Researcher: The site on this methionine--tRNA ligase, from a Nitrososphaeria archaeon, mixes positively charged arginines and lysines with oily leucines and methionines. How does a nanobody satisfy both kinds of surface? Here are the sequences.

Target: MRVGRVVKAERVPGTDRLIRLEVDFKDFKKQAITGLGHLYGPEHFLDKEYVFVVNLKPRKMRGLLSDCMILAAVASDEKIVPIAPESPIDVGSPVS

Starting nanobody: EVQLVESGGGLVQAGGSLRLSCVASGIDYDLKHMAWYRQPPGNERDWVATIIDDKLNYADSVKGRFTVSRDNAKNTLYLQMNSLEPEDTATYYCWDFDFAIWGQGTLVTVSS

Here is the predicted structure of the unmutated complex.
């Protein structure tokens, strides 16, 4: 897992749940497709750091590349919260 | 529209077994990033097991008793539950990490 900064965020056209995130990890960038769009708008993620799972096999979701996944705490149907560093930290920092 | 529907819950005596199913619809990919959670009566949802790609992880309380498998041809995730104990009584939910969606749950009751 790595700390990534969201440098682009947009709703996936034709869906009400999917947000496409372009994520900077310093030495590389990856894309996440996340189903959090019913709870958060794209602006919620933009220019913020979150924890990502980055060692995933690439695949397509609704025809879009997905090769990392935002990590979230899940409590119930309506209580899903992305995991972020407590304080700003270097982009790409490993998480243990 | 993506939906997850759990089934296979019921009443079982301690020491028994059940197999839960979670059928996914509206997806265009394999069930690669999934989990099982359970919610005991009056408590929060607890993690049970996760499959990420082909890597399986289990909560210590179920390790050796529960097994996750999947059948991508049927878009179905399974939870095989063996040696059930009264503390396994809960509503069981499947979770899709990518779509961030829960199923509606299936109730498992284990009597002593």
């Amino acid at each position: 897992m790595r700390v990534g900064r969201v440098v682009k965020a947009e709703r996936v056209p034709g869906t009400d749940r999917l947000i496409r995130l372009e994520v900077d990890f310093k030495d590389f960038k990856k894309q996440a497709i996340t189903g959090l769009g019913h709870l958060y708008g794209p602006e919620h993620f933009l220019d913020k750091e979150y924890v990502f799972v980055v060692n995933l096999k690439p695949r397509k979701m609704r025809g879009l590349l997905s090769d990392c996944m935002i990590l979230a705490a899940v409590a119930s149907d309506e209580k899903i919260v992305p995991i972020a560093p407590e304080s700003p930290i270097d982009v790409g920092s490993p998480v243990s | 529209e993506v939906q997850l529907v759990e089934s296979g819950g019921g009443l079982v005596q301690a020491g028994g077994s059940l197999r839960l199913s979670c059928v996914a619809s509206g997806i265009d990919y394999d069930l690669k990033h999934m989990a099982w959670y359970r919610q005991p009566p009056g408590n929060e949802r607890d993690w049970v097991a996760t499959i990420i790609d082909d890597k399986l992880n289990y909560a210590d309380s179920v390790k050796g008793r529960f097994t996750v498998s999947r059948d991508n041809a049927k878009n179905t995730l399974y939870l095989q539950m063996n040696s059930l104990e009264p503390e396994d009584t809960a509503t069981y939910y499947c979770w899709d990490f990518d779509f961030a969606i829960w199923g509606q749950g299936t109730l498992v009751t284990v009597s002593s």

Modeller: Every structure and binding effect here is computed by a structure prediction model, not measured. Numbering runs sequentially along each chain, without an antibody scheme, and edits are always on the binder.

Researcher: The first mutant is D30E+K32L, in CDR1. D30 makes a backbone hydrogen bond to target R59, which K32 only grazes.

Modeller: It is predicted to bind far more tightly and becomes the best design so far. E30 keeps the bond, L32 packs against R59, and binder H33 gains target M69. Replacing a positive charge beside an arginine with a hydrocarbon probably helps, though either edit could be responsible.

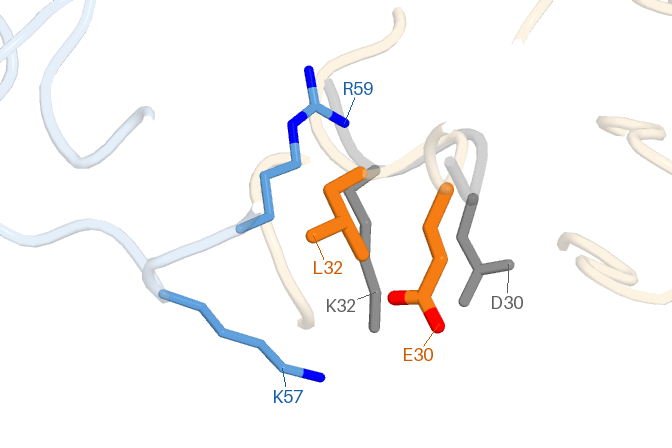
D30E+K32L near target K57 and R59, with old side chains gray, new ones orange and target residues blue. Dashes in these pictures mark polar contacts in a single prediction; the description keeps to bonds found in a majority of the models.

Researcher: Building on that, H33Y+D98Q? H33 lies against target L56 and M69. D98, in CDR3, salt-bridges target R59, rests on M61 and bonds backbone to backbone with G35.

Modeller: That is computed to be unfavorable. The pose shifts, and although Q98 hydrogen-bonds to target R59 and S66, the salt bridge and G35 bond disappear. CDR1 also loses hydrogen bonds to target R62. The new contacts apparently cannot repay those losses.

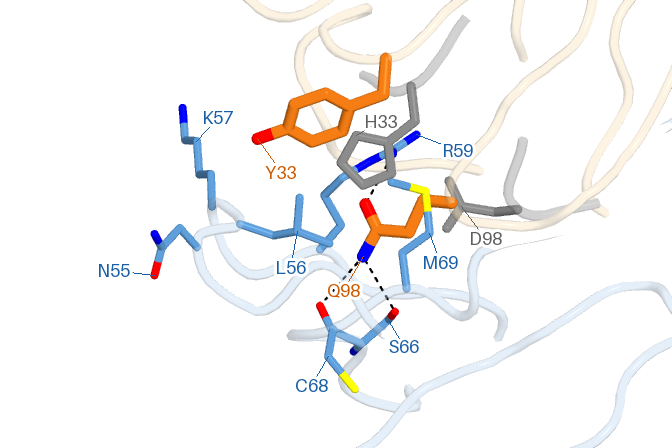
H33Y+D98Q with target L56, R59, S66 and M69.

Researcher: D28E+D53E lengthens two acids. D28 packs on target R62, salt-bridges it and bonds to its backbone. D53, in CDR2, touches target L56 and K57 and bonds to the K57 backbone.

Modeller: The prediction is weaker binding. E53 keeps those contacts, but E28 finds no steady partner, and binder G26 loses its bond to R62. Position 28 seems to need the right reach as well as charge.

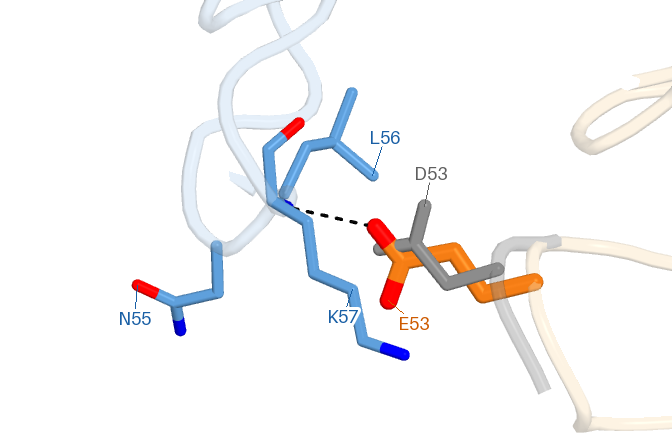
D53E beside target N55, L56 and K57.

Researcher: What about L32A+F99R? L32 leans on target R59, while F99 covers target L18 and makes a backbone hydrogen bond to R17.

Modeller: It is computed to be strongly unfavorable, with no reliable placement of the binder. Lost packing and a positive charge near R17 are both plausible causes.

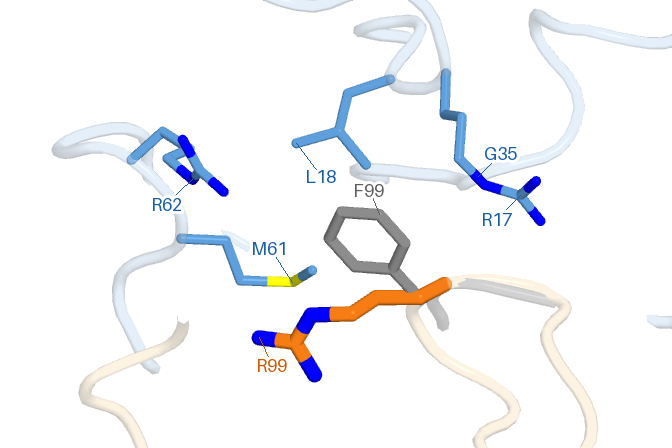
F99R laid onto the earlier design's pose, near target R17, L18 and G35.

Researcher: And D98E+F99S? D98 holds target G35, R59 and M61, and F99 holds R17 and L18.

Modeller: This mutant is predicted to bind more weakly. E98 preserves the aspartate's contacts and adds target M69, but S99 merely brushes R17 and G35. The missing ring is the likelier cause.

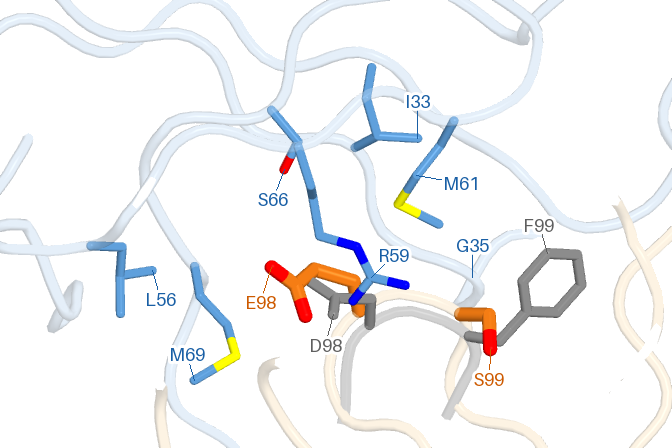
D98E+F99S with target G35, R59, M61 and M69.

Researcher: D28N+D98R changes the acids paired with target R62 and R59, respectively.

Modeller: Predicted binding is far weaker, and the model cannot settle on an arrangement. Presumably it is costly to give up both salt bridges and bring a positive charge toward R59.

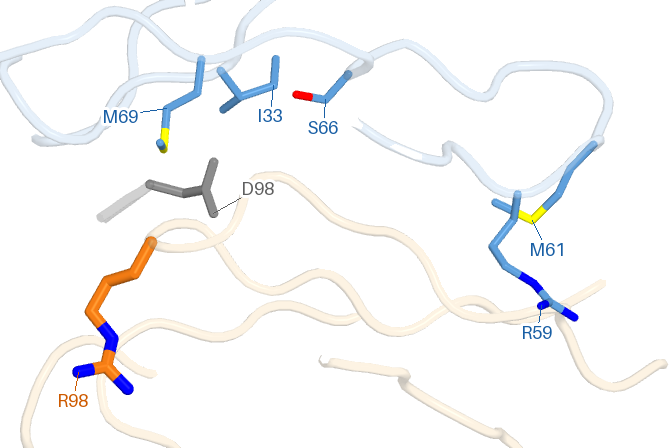
D98R near target R59, M61 and M69.

Researcher: Next is Y29W+K55R. Y29 sits on target R59 and M61, and binder K55 has no lasting contact.

Modeller: The pair is computed to be favorable, making this the best design so far. W29 keeps the same partners, while binder R55 packs on target N55 and bonds to its backbone. The broader ring, the new bond or both could account for the gain.

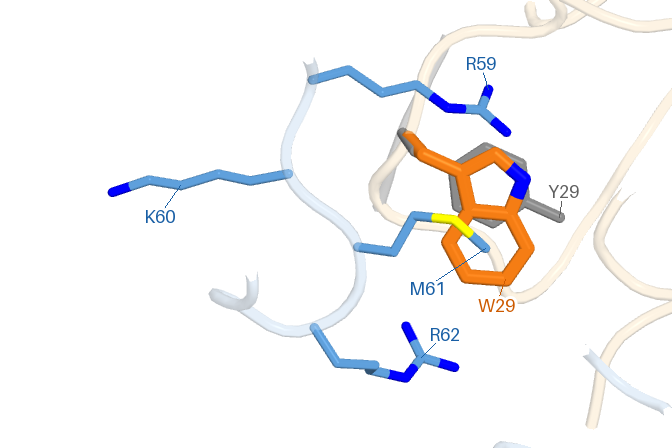
Y29W beside target R59, K60, M61 and R62.

Researcher: On that design, F99I alone? F99 now packs on both target R17 and L18, keeping its backbone bond to R17.

Modeller: It is predicted to bind much more weakly. I99 scarcely reaches R17, and binder D28 loses its hold on target R62. Hydrophobicity alone seems insufficient, as a branched chain may not replace a flat ring.

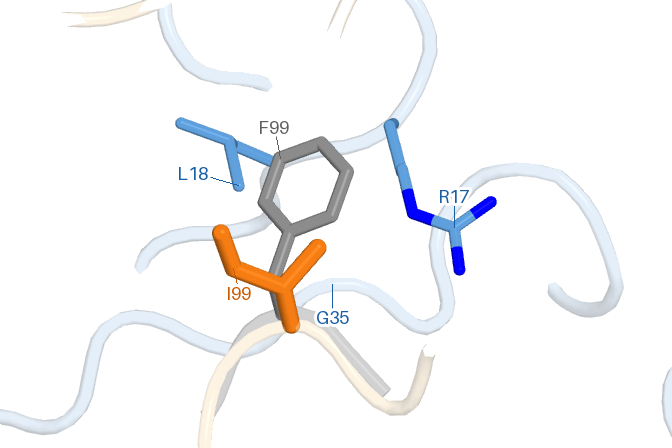
F99I with target R17, L18 and G35.

Researcher: How about A100G? A100 touches target L36 and makes a backbone bond to R17.

Modeller: The edit is computed to be unfavorable. The bond survives, but the L36 contact goes, as does binder D28's salt bridge. The methyl group probably fills useful space, and glycine may loosen the loop.

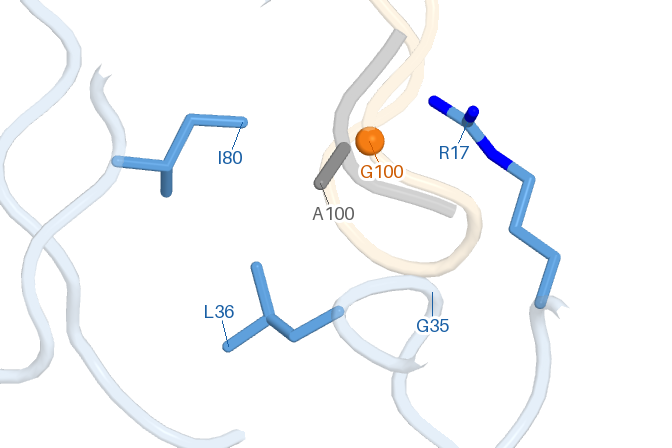
A100G among target R17, G35, L36 and I80.

Researcher: W29N+F97S replaces two rings. W29 covers target R59 and M61, and F97 meets target M69.

Modeller: Weaker binding is predicted. S97 still contacts M69, whereas N29 only skims its neighbors, which points tentatively to the loss of the large ring at 29.

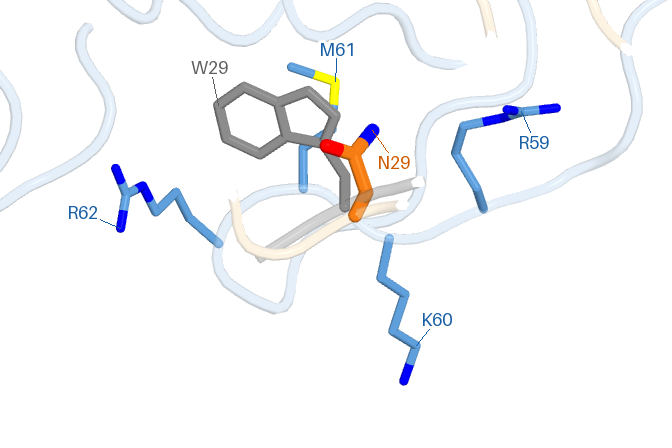
W29N near target R59, K60, M61 and R62.

Researcher: What does H33Y do alone, given that H33 rests on target L56 and M69?

Modeller: It is computed to be very unfavorable. Y33 keeps both and adds target R59 and a bond to the K57 backbone. However, binder W29 and E30 lose R59, and D53 loses L56. The larger ring seems to displace its neighbors.

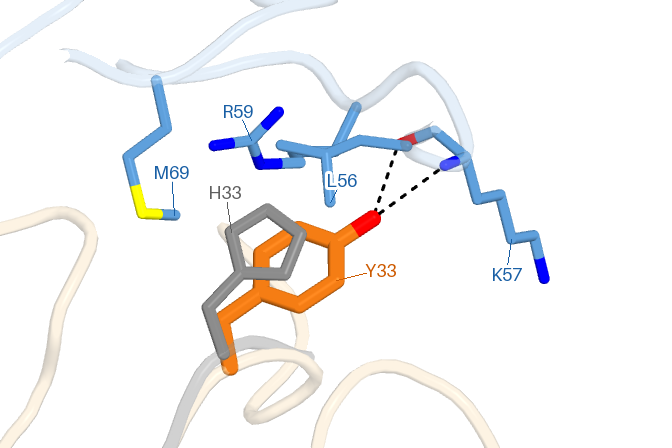
H33Y with target L56, K57, R59 and M69.

Researcher: Then I27G+E30D? I27 is just within reach of target R62, and E30 has its backbone bond to R59.

Modeller: This one is predicted to bind far more weakly. D30 trades that bond for packing and a salt bridge with R59, and other salt bridges appear, but binder G26 and D28 lose contacts with R62. Either edit might reshape CDR1.

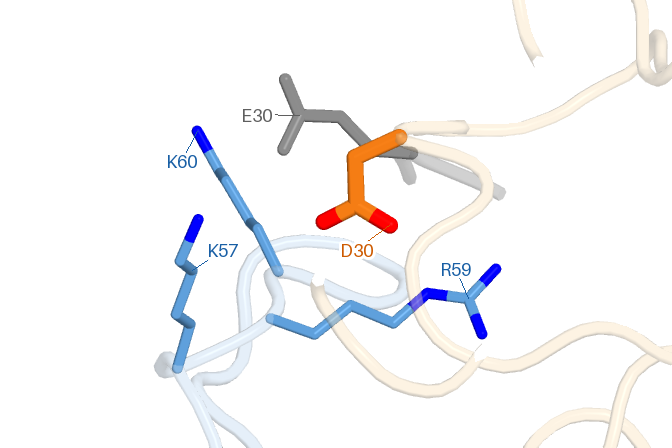
E30D beside target K57, R59 and K60.

Researcher: Consider D53S+D98G. D53 engages target L56 and K57, while D98 engages G35, R59, M61 and now M69.

Modeller: Together they are computed to be highly unfavorable, leaving no trustworthy pose. Removing two acids from a basic surface is a likely reason, though their shares are unknown.

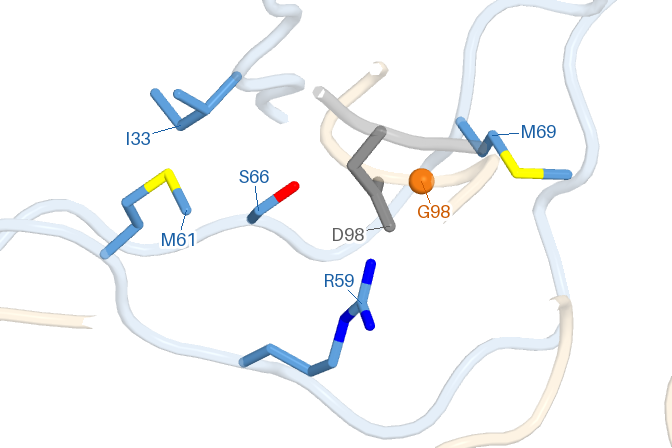
D98G near target R59, M61 and M69.

Researcher: F99Y adds a hydroxyl to the ring lying on target R17 and L18.

Modeller: It is predicted to bind more tightly and is now the best design so far. Y99 keeps the same packing and backbone bond, so the contacts do not explain the gain.

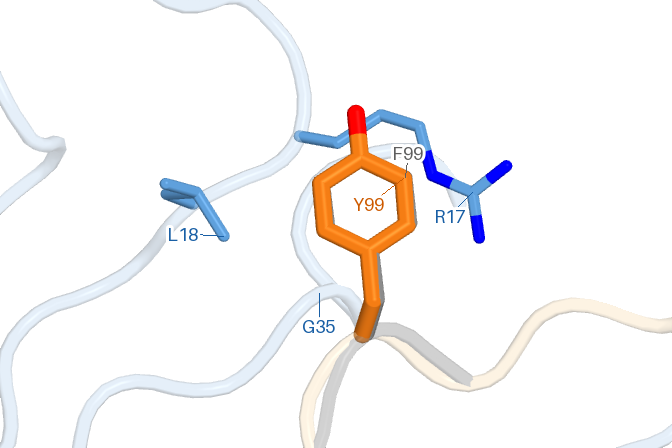
F99Y with target R17, L18 and G35.

Researcher: From there, W29Y+H33Y? W29 touches target R59 and M61, and H33 touches L56 and M69.

Modeller: The predicted binding is much weaker. Y29 keeps its partners and Y33 again reaches target R59 and K57, while binder D53 loses L56 and D28 loses its salt bridge. H33Y is the main suspect, given its effect alone.

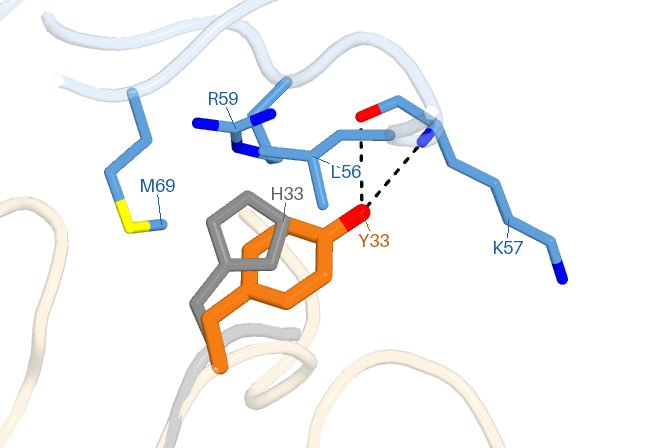
H33Y among target L56, K57, R59 and M69.

Researcher: And F97Q, where the phenylalanine packs against target M69?

Modeller: That is computed to be about neutral, so F97 stays. Q97 also contacts M69, suggesting that a ring is optional here.

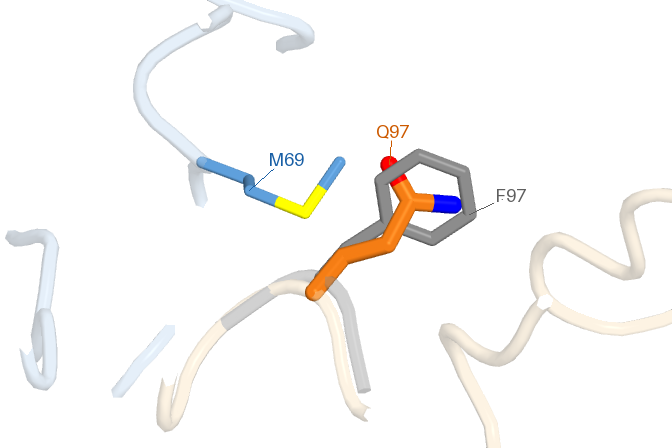
F97Q beside target M69.

Researcher: What of L32Y+D53M? L32 packs on target R59, and D53 contacts L56 and bonds to the K57 backbone.

Modeller: This mutant is predicted to bind far more weakly. Y32 hardly meets R59, M53 retains only packing on K57, and binder R55 loses its bond to target N55. Methionine cannot supply aspartate's hydrogen bond, and tyrosine may fit poorly at 32.

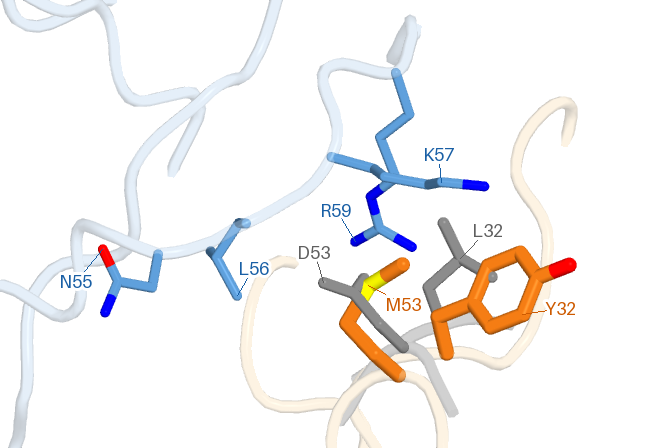
L32Y+D53M with target N55, L56, K57 and R59.

Researcher: Y99E puts an acid where the tyrosine packs on target R17 and L18.

Modeller: It is computed to be unfavorable. E99 keeps the backbone bond to R17 but loses the packing and forms no salt bridge. This arginine appears to suit a ring better than an opposite charge.

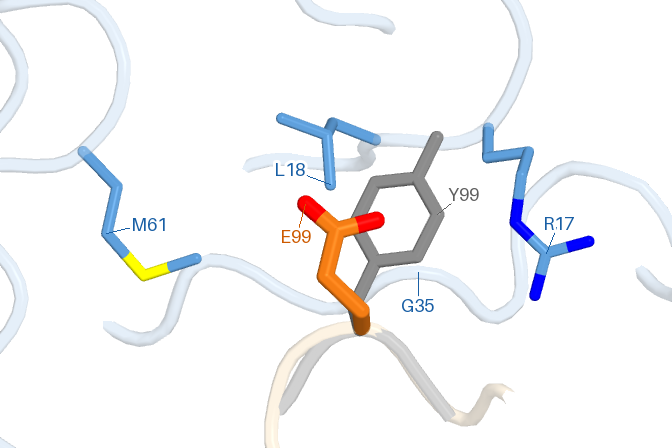
Y99E near target R17, L18, G35 and M61.

Researcher: How does D28Q+Y99V fare? D28 grips target R62, and Y99 covers R17 and L18.

Modeller: Far weaker binding is predicted. Both new residues make only glancing contact, and binder G26 loses its bond to R62. Probably both ends of the basic patch are held less well.

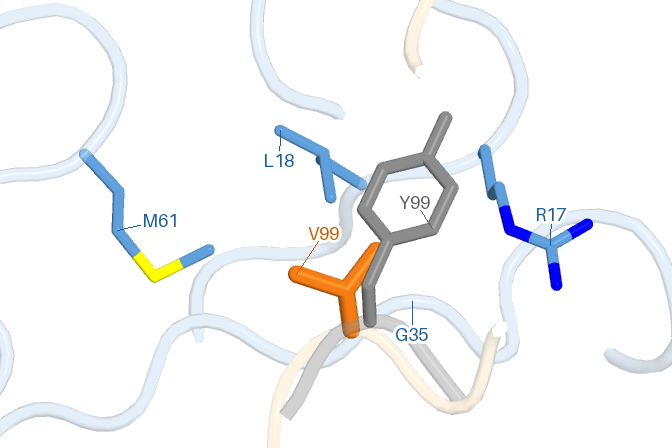
Y99V with target R17, L18, G35 and M61.

Researcher: Which design is best overall?

Modeller: The one carrying Y29W+D30E+K32L+K55R+F99Y. It is predicted to bind far more tightly than the start, with a confidently modelled interface in which E30 also salt-bridges target K57.

Final nanobody: EVQLVESGGGLVQAGGSLRLSCVASGIDWELLHMAWYRQPPGNERDWVATIIDDRLNYADSVKGRFTVSRDNAKNTLYLQMNSLEPEDTATYYCWDFDYAIWGQGTLVTVSS

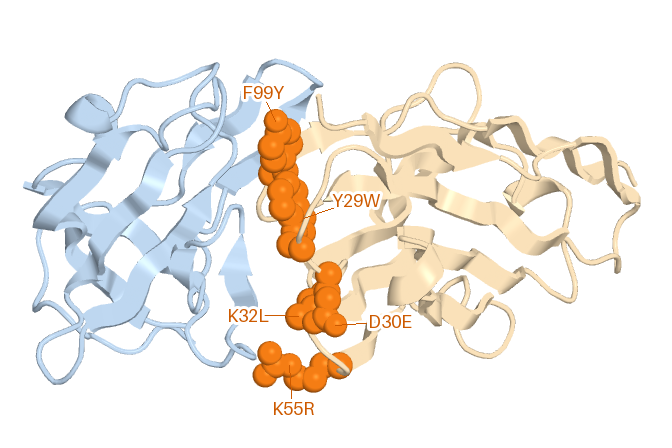
The final complex, with the target pale blue, the binder pale orange and side chains that differ from the start as orange spheres.

Researcher: So what does this target want from a binder?

Modeller: The predictions favor acids and rings arranged around its arginines. They support aspartate at binder 28 for target R62, an acid at 98 for R59, and aspartate at 53 for the K57 backbone, although these positions changed only in pairs. Single edits give clearer evidence for an aromatic at 99 over R17 and L18, preferably tyrosine, for histidine over tyrosine at 33, and for alanine over glycine at 100, against L36. Position 97 tolerates glutamine.

W29, E30 and L32 are favored around target R59, and binder R55 beside target N55, though their individual contributions are unresolved. Binder R45, W95 and W102, never edited, cover target V74 and D77.

The predictions argue against removing the acids, placing positive charges at 98 or 99, losing the ring at 29 or 99, and gaining contacts at the expense of the hold on R59 and R62.